# Mutating an antibody Fv against Lampyrinae NATD1

Target, protein NATD1 from Lampyrinae (possibly one domain of it): MSKPYFTRYFTYFNNPLRLVGSTKIFRSFSRSQSKINELQDQPERKILSLQLDERNIATVQYERNGDTVDLIHSEIPSELQGKGYGHILAQKTFDYIVENNLRMKITCEFLQKVFEKNKSKYGKYVA

Starting Fv: VH: QVQLQQSGPGLVKPSQTLSLTCTVAGGSISNAKYAWSWIRQPAGKGLEWIGRIWGSGSASYNPSLKSRVTISVDTSKNQFSLRLSSVTAEDTAVYYCARIKFISGLLAFFLDVWGKGTTVTVSS VL: AIRMTQSPSSLSASVGDRVTITCQASQDIDKFLNWYQQKPGKAPKLLIYVTSKLQTGVPSRFSGSGFGTDFTFTISSLQPEDIATYYCQQDFSEPWTFGQGTKLEIK

Predicted complex (target, then binder):
Amino acid sequence: MSKPYFTRYFTYFNNPLRLVGSTKIFRSFSRSQSKINELQDQPERKILSLQLDERNIATVQYERNGDTVDLIHSEIPSELQGKGYGHILAQKTFDYIVENNLRMKITCEFLQKVFEKNKSKYGKYVA
Amino acid sequence: QVQLQQSGPGLVKPSQTLSLTCTVAGGSISNAKYAWSWIRQPAGKGLEWIGRIWGSGSASYNPSLKSRVTISVDTSKNQFSLRLSSVTAEDTAVYYCARIKFISGLLAFFLDVWGKGTTVTVSS
Amino acid sequence: AIRMTQSPSSLSASVGDRVTITCQASQDIDKFLNWYQQKPGKAPKLLIYVTSKLQTGVPSRFSGSGFGTDFTFTISSLQPEDIATYYCQQDFSEPWTFGQGTKLEIK
């Protein structure tokens, strides 16, 4: 009765293991725990998320077709705008594309602006 | 204050293409915080999500309809549209357009604004 | 696709009654569940998002709770204007899916 199970998920707030089978509602207490500044991919929700501090999450909404990821919209919490977090989000997102051998389409205007300043590093990953 | 204004014919013959348009009033279809969706409801029955589109043109469809459906956006007219090909009587329903709102801090999506619906009858 | 099952399919209650509707997901959807009200002849209207958050302008007699696969929608004191069909809907993953609906009538 005391053994927890975690579903492998969609990487979700550094999401921990969860119970499976008929014990449907057991989820680890660490579900809300995520490592600050670690990008998480939630493929079923089509969201990359970045925990900026204990209260603030930045996001990139995407659409994936095969190995090409369309980066549609990014958002920084309003309290943290203008403090460089957008560049951090962009760089971690582009590094995620590189690290996973993906290609990207950059529909998000903000991410496009950051890409243009880093074209030498990421240019060959644009589809 | 955003309103969704639906237009399109209410009667379509079998095997033809159903075409509906939704105009966004009081807001911009290009606002990247929102996506735009079509939902249908056969008379006396439940709601079926058809698909959605971002203002960028990035679309996703219900797999049950994917081979027959296209959703498109026209930013110059502030409109998005539904095309459903090869219709049958089973496509007779009320068709709704709706706005999808995303709240980043909650990682949540919901349909916060709905059009009034267009009754579409597929009649032979 | 994630199946959403509502219970009951229909319900008859008196003004002032506490009404409870349940919604069960075929897999864990965390808190990503919304509730809509559809009055006869009208479009659906959002009442509750993220399981329990009330949309602006929605009376406080409406509430929601749940987590994972099991969700509950409650009207604490039924009013005549609450005659409608109520739908749950998951936004956990596409395709988004609705419950089959619960038709609420006044005795």

The site consists mostly of target strands, with E44 and R45 in an adjoining loop. From CDR-H3, VH F102, L107 and F109 gather around target I47. In CDR-H2, VH W54 lies against target Q61 and I72, and VH R52 forms a salt bridge with target E63. VL F32, D91 and F92 surround target R45, while VL E94 pairs with target K46.

Numbering is sequential along each chain. All structures and changes in binding described here come from calculation, not from experiment.

## Mutant 1: VH K to R at position 33 and L to W at 107; VL F to Y at 92

Predicted binding is greatly reduced from the starting design. VH L107 normally rests on target I47 and makes a backbone hydrogen bond to target R45, which VL F92 also contacts. Tryptophan may be too bulky here, but the mutant has no reliable pose in which to check.

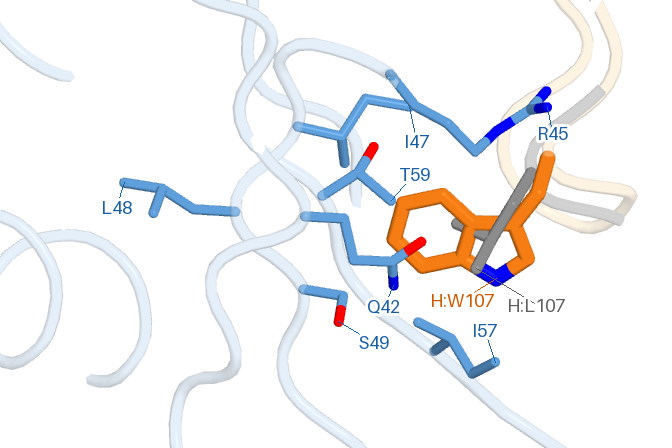
VH L to W at position 107, old side chain gray and new orange, with target residues including R45 and I47 in blue. In every panel, a dashed line is a polar contact in that particular model; the text counts only contacts that most of the models share.

## Mutant 2: VL F to L at position 32, S to A at 93 and E to K at 94

The calculation strongly disfavors this set and cannot place the Fv with confidence. Lysine at VL 94 replaces the salt-bridge partner of target K46 with a like charge, a plausible source of repulsion. Target R45 also loses the ring of VL F32.

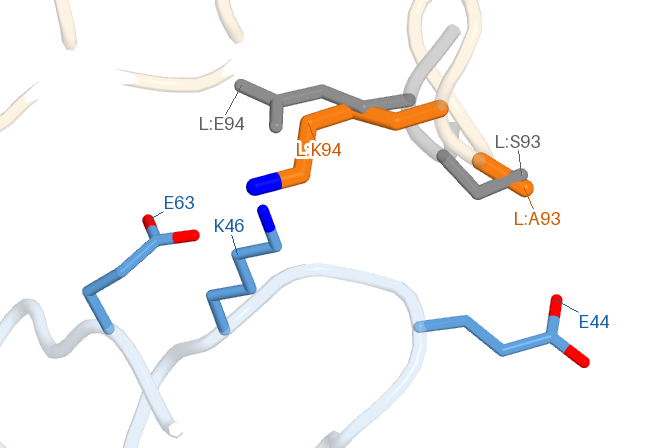
VL E to K at position 94 and S to A at 93, laid onto the earlier pose with target E44, K46 and E63.

## Mutant 3: VH L to H at position 107; VL F to Y at 32

This pair is predicted to be very damaging. Both mutations add polarity to packing side chains, VH 107 against target I47 and VL 32 against target R45. That may be the cost, although no dependable structure emerges.

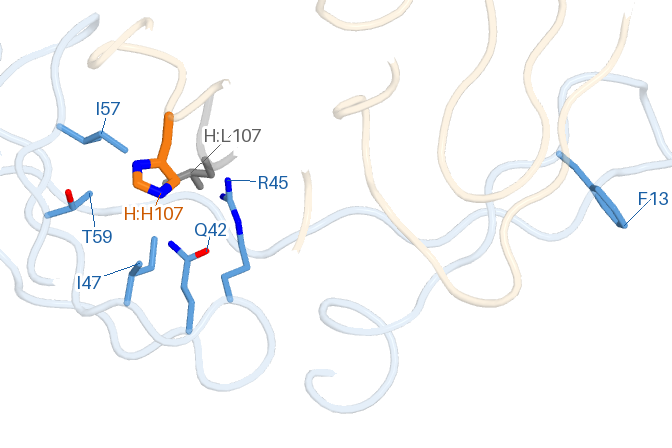
VH L to H at position 107, with target residues including R45, I47 and I57.

## Mutant 4: VH A to S at position 59 and S to V at 104; VL D to T at 91

Predicted binding is improved, and this mutant becomes the running best. VH V104 gives up serine's hydrogen bond to target T59 but still packs against T59 and E75 and now reaches P77, suggesting that this patch suits a nonpolar side chain. VL T91 loses the salt bridge to target R45, and VH 59 remains marginal. Nearby, VH F109 gains target Q61 while VH L107 leaves target I47. No single mutation can be credited.

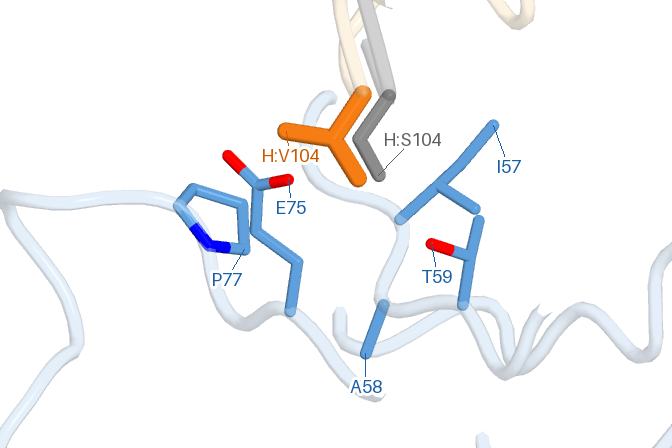
VH S to V at position 104, with target I57, A58, T59, E75 and P77.

## Mutant 5: VH S to Y at position 60; VL F to D at 32 and S to H at 93

The combination is predicted to be very harmful. VL D32 gains a salt bridge to target R45, and VL H93 hydrogen-bonds to target E44. However, the Fv shifts, and the hydrogen bonds from VH 60 to target K46 and VH L107 to target R45 disappear. The new polar contacts apparently do not compensate.

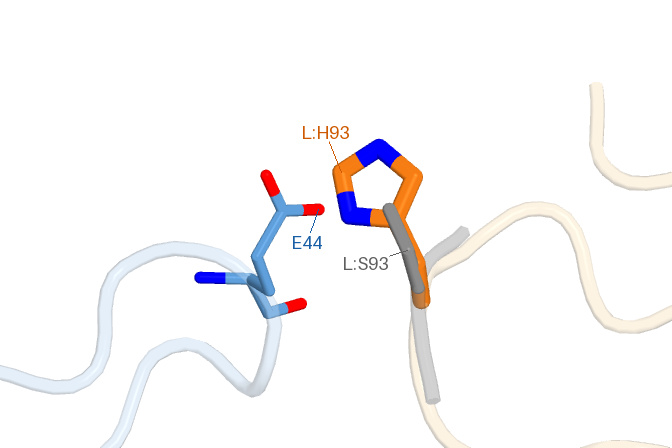
VL S to H at position 93, with target E44.

## Mutant 6: VH A to G at position 32; VL K to R at 31

Predicted binding is reduced. VH G32, in CDR-H1, gains a backbone hydrogen bond to target H73, and VH L107 regains target I47. VL 31 has no lasting contact as either residue. These contacts do not explain the decline.

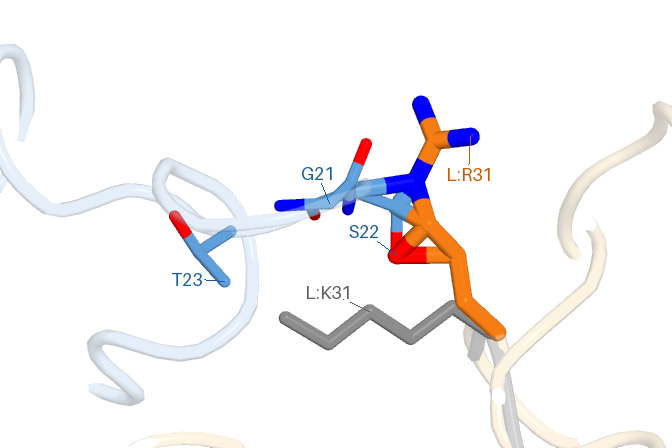
VL K to R at position 31, with the old binder laid onto the new pose and target G21, S22 and T23.

## Mutant 7: VH S to R at position 56 and F to Y at 102; VL S to T at 93

This mutant is disfavored by the calculation. VH R56 forms a salt bridge with target E109, and VL T93 hydrogen-bonds to the backbone of target E44. VH Y102 bonds to target T59 but leaves I47, and in the shifted pose VH S60 releases target K46. These losses may outweigh the gains.

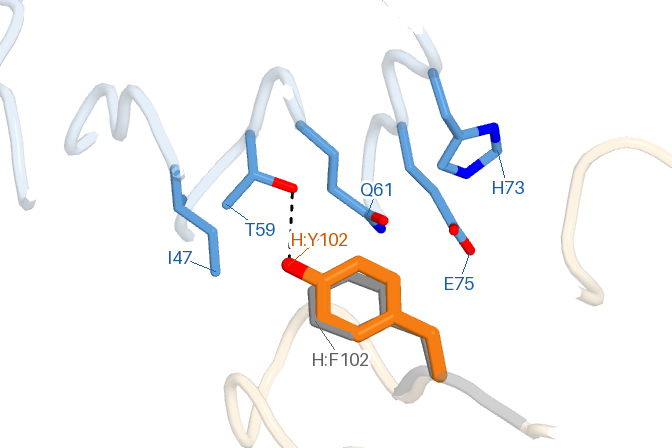
VH F to Y at position 102, overlaid in the new pose with target residues including I47, T59 and Q61.

## Mutant 8: VL F to P at position 32 and F to I at 92

Predicted binding is sharply reduced. VL P32 only grazes target R45, while VL I92 keeps R45 but loses target E44. The Fv moves, adding CDR-H2 contacts and breaking the bond from VH L107 to target R45. Removing both rings probably leaves that arginine poorly supported.

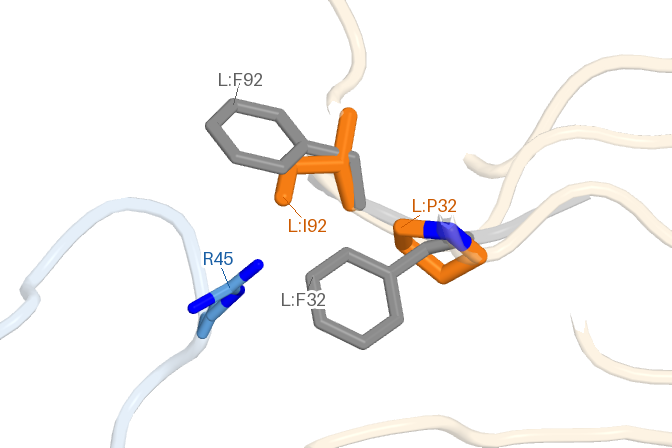
VL F to I at position 92 and F to P at 32, overlaid in the new pose with target R45.

## Mutant 9: VH S to V at position 56; VL F to Q at 92

The pair is predicted to be advantageous and joins the running best. VH V56 packs against target T107, which serine hardly reaches. VL Q92 stays against target R45 while losing the packing with E44, and VH F109 now meets R45 too. A ring at VL 92 thus seems dispensable, though either mutation could supply the gain.

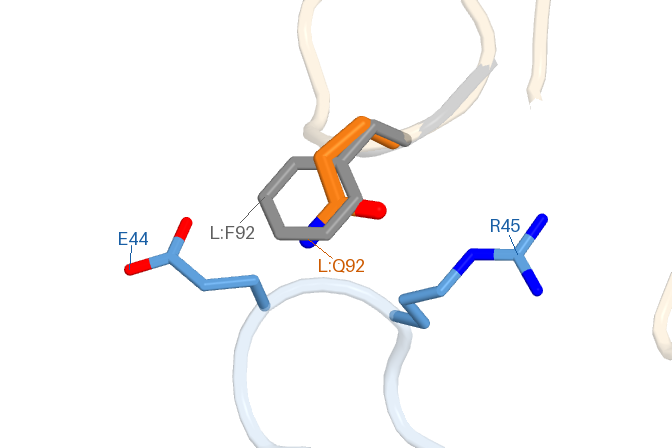
VL F to Q at position 92, overlaid in the new pose with target E44 and R45.

## Mutant 10: VH R to E at position 52; VL D to E at 30 and S to G at 93

The calculation heavily disfavors these mutations and finds no trustworthy pose. VH R52 pairs with target E63, so glutamate probably turns attraction into repulsion, despite target K46 nearby. The two VL positions have little or no contact beforehand.

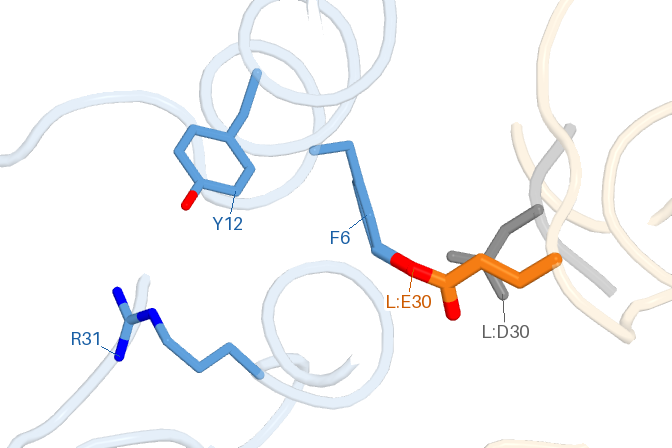
VL D to E at position 30, with target F6, Y12 and R31.

## Mutant 11: VL F to L at position 32, T to K at 91 and Q to T at 92

Predicted binding is greatly reduced, and the placement becomes uncertain. In the running best all three residues engage target R45, VL T91 through a backbone hydrogen bond. Trimming the packing groups while adding a positive charge beside arginine is likely unfavorable.

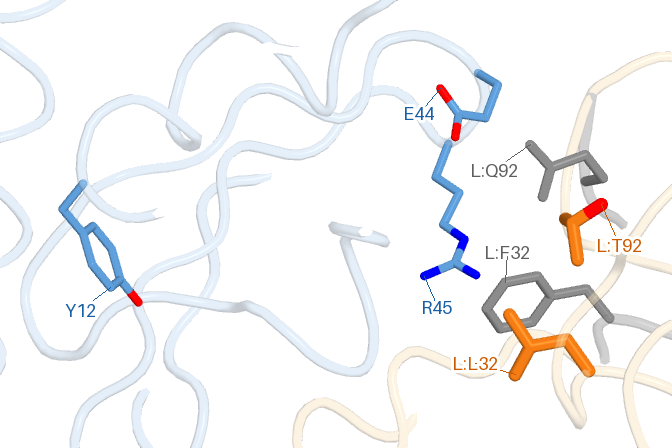
VL Q to T at position 92 and F to L at 32, with target Y12, E44 and R45.

## Mutant 12: VH V to I at position 104; VL F to N at 32

These mutations are predicted to be highly damaging. VH I104 reaches target I57 but loses P77. VL N32 exchanges packing for a hydrogen bond to target R45, while VL T91 loses its own bond there and VH F109 leaves target Q61. An amide may substitute poorly for the ring, but isoleucine could share the blame.

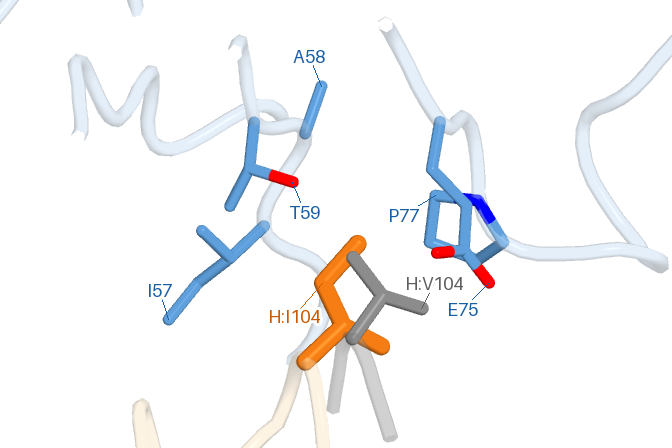
VH V to I at position 104, with target I57, A58, T59, E75 and P77.

## Mutant 13: VH R to F at position 52 and V to P at 56; VL F to I at 32

This set is strongly disfavored by the calculation. The Fv adopts a different pose, with VH P56 against target N37 and I88 instead of T107. Losing both the salt bridge to target E63 and the ring against target R45 may unseat it.

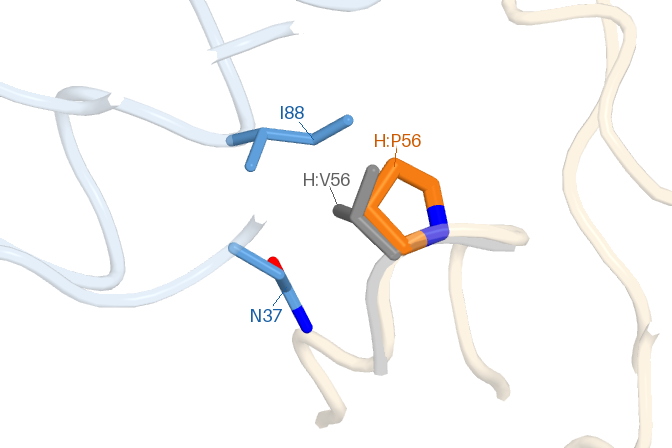
VH V to P at position 56, overlaid in the new pose with target N37 and I88.

## Mutant 14: VL Q to D at position 92 and S to Y at 93

Predicted binding is much reduced, with no reliable pose. VL Q92 normally lies along target R45, and VL S93 brushes target E44. Aspartate might be repelled by that glutamate, or tyrosine might crowd the loop.

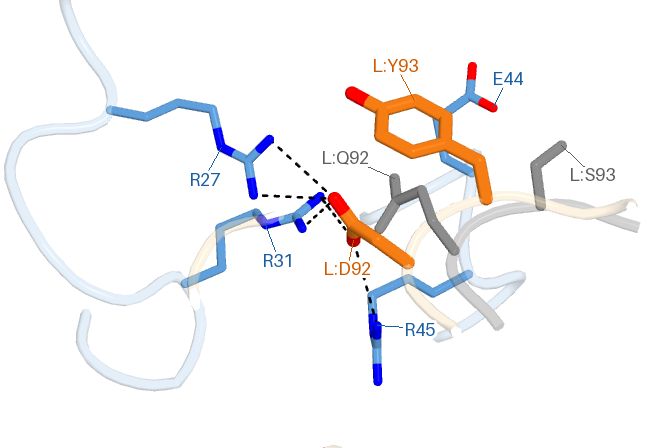
VL Q to D at position 92 and S to Y at 93, with target R27, R31, E44 and R45.

## Mutant 15: VH G to P at position 105; VL D to S at 28 and S to T at 93

The trio is predicted to be harmful. VL T93 settles against target E44 and VH L107 regains target I47, but the pose shifts. VH F102 loses target T59, and VH V104 loses target A58 and P77. Proline may restrict the CDR-H3 backbone and displace its neighbors.

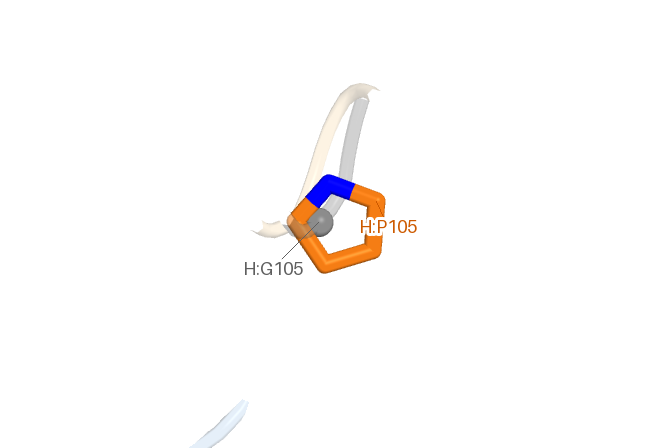
VH G to P at position 105, with no target residue close enough to draw.

## Mutant 16: VH F to N at position 102; VL D to Q at 28

This pair is predicted to be severely damaging and yields no convincing complex. VH F102 spans target I47, T59 and Q61, a surface that small, polar asparagine is unlikely to cover. VL D28 has no stable contact and seems the less likely cause.

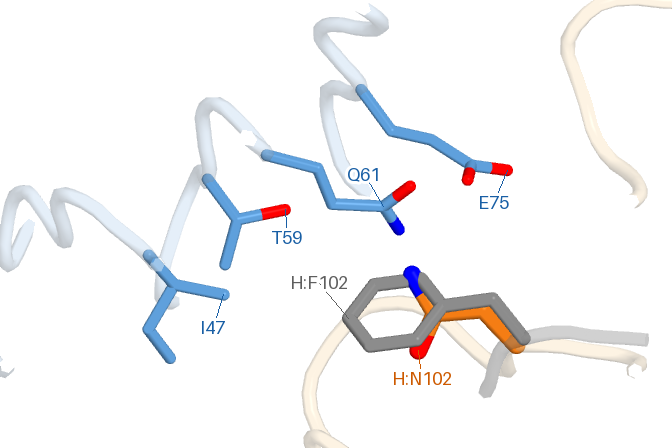
VH F to N at position 102, with target I47, T59, Q61 and E75.

## Mutant 17: VH A to G at position 32, Y to F at 34 and A to W at 35

Predicted binding is improved, and these CDR-H1 mutations enter the running best. Where alanine has no steady contact, VH W35 hydrogen-bonds to target Q61 and packs against E63 and I72, so the indole plausibly fills unused space. The VH G32 backbone bonds to target H73, as in the disfavored mutant 6, and VH F34 stays off the target.

CDR-H2 adjusts as well. VH W54 trades target Q61 for H73, VH S58 bonds to target D70, and VH S60 switches from target K46 to E63. VH F109 loses target R45.

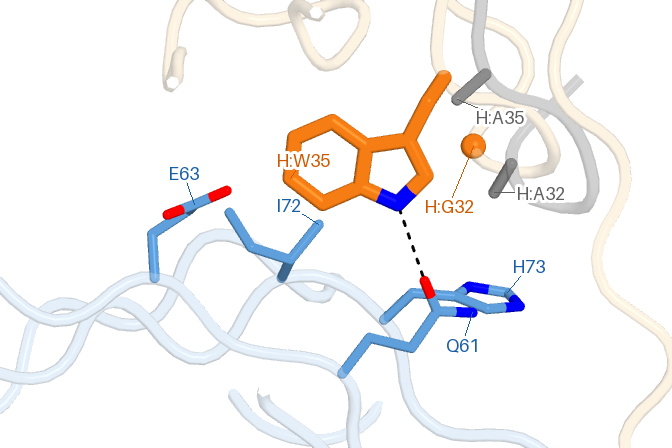
VH A to W at position 35 and A to G at 32, with target Q61, E63, I72 and H73.

## The final design

Mutant 17 is the overall best, with a confidently modelled interface and predicted binding greatly improved over the start. It carries VH G32, F34, W35, V56, S59 and V104, with VL T91 and Q92.

Final Fv: VH: QVQLQQSGPGLVKPSQTLSLTCTVAGGSISNGKFWWSWIRQPAGKGLEWIGRIWGVGSSSYNPSLKSRVTISVDTSKNQFSLRLSSVTAEDTAVYYCARIKFIVGLLAFFLDVWGKGTTVTVSS VL: AIRMTQSPSSLSASVGDRVTITCQASQDIDKFLNWYQQKPGKAPKLLIYVTSKLQTGVPSRFSGSGFGTDFTFTISSLQPEDIATYYCQQTQSEPWTFGQGTKLEIK

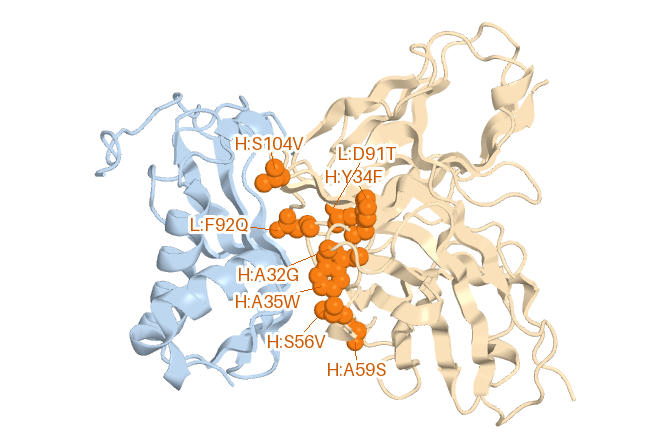
The final complex, target pale blue and binder pale orange, with side chains that differ from the start as orange spheres.

## What this target wants

Because the mutations come in groups, single-position preferences are inferences. Over the target strands, the predictions favor aromatic and nonpolar packing: VH F102 and F109 on target I47 and Q61, a compact valine at VH 104 near target T59 and P77, and VH W35 and W54 around target I72.

Around target R45, they favor phenylalanine at VL 32 and leucine at VH 107, with its backbone hydrogen bond. Every mutant replacing either fares far worse, whereas VL 91 and 92 accept threonine and glutamine. Charge pairing favors a positive VH 52 opposite target E63 and a negative VL 94 opposite target K46.

The predictions argue against reversing those charges, putting proline into the contact loops, or trading the ring packing at VL 32 and VH 102 for polar contacts.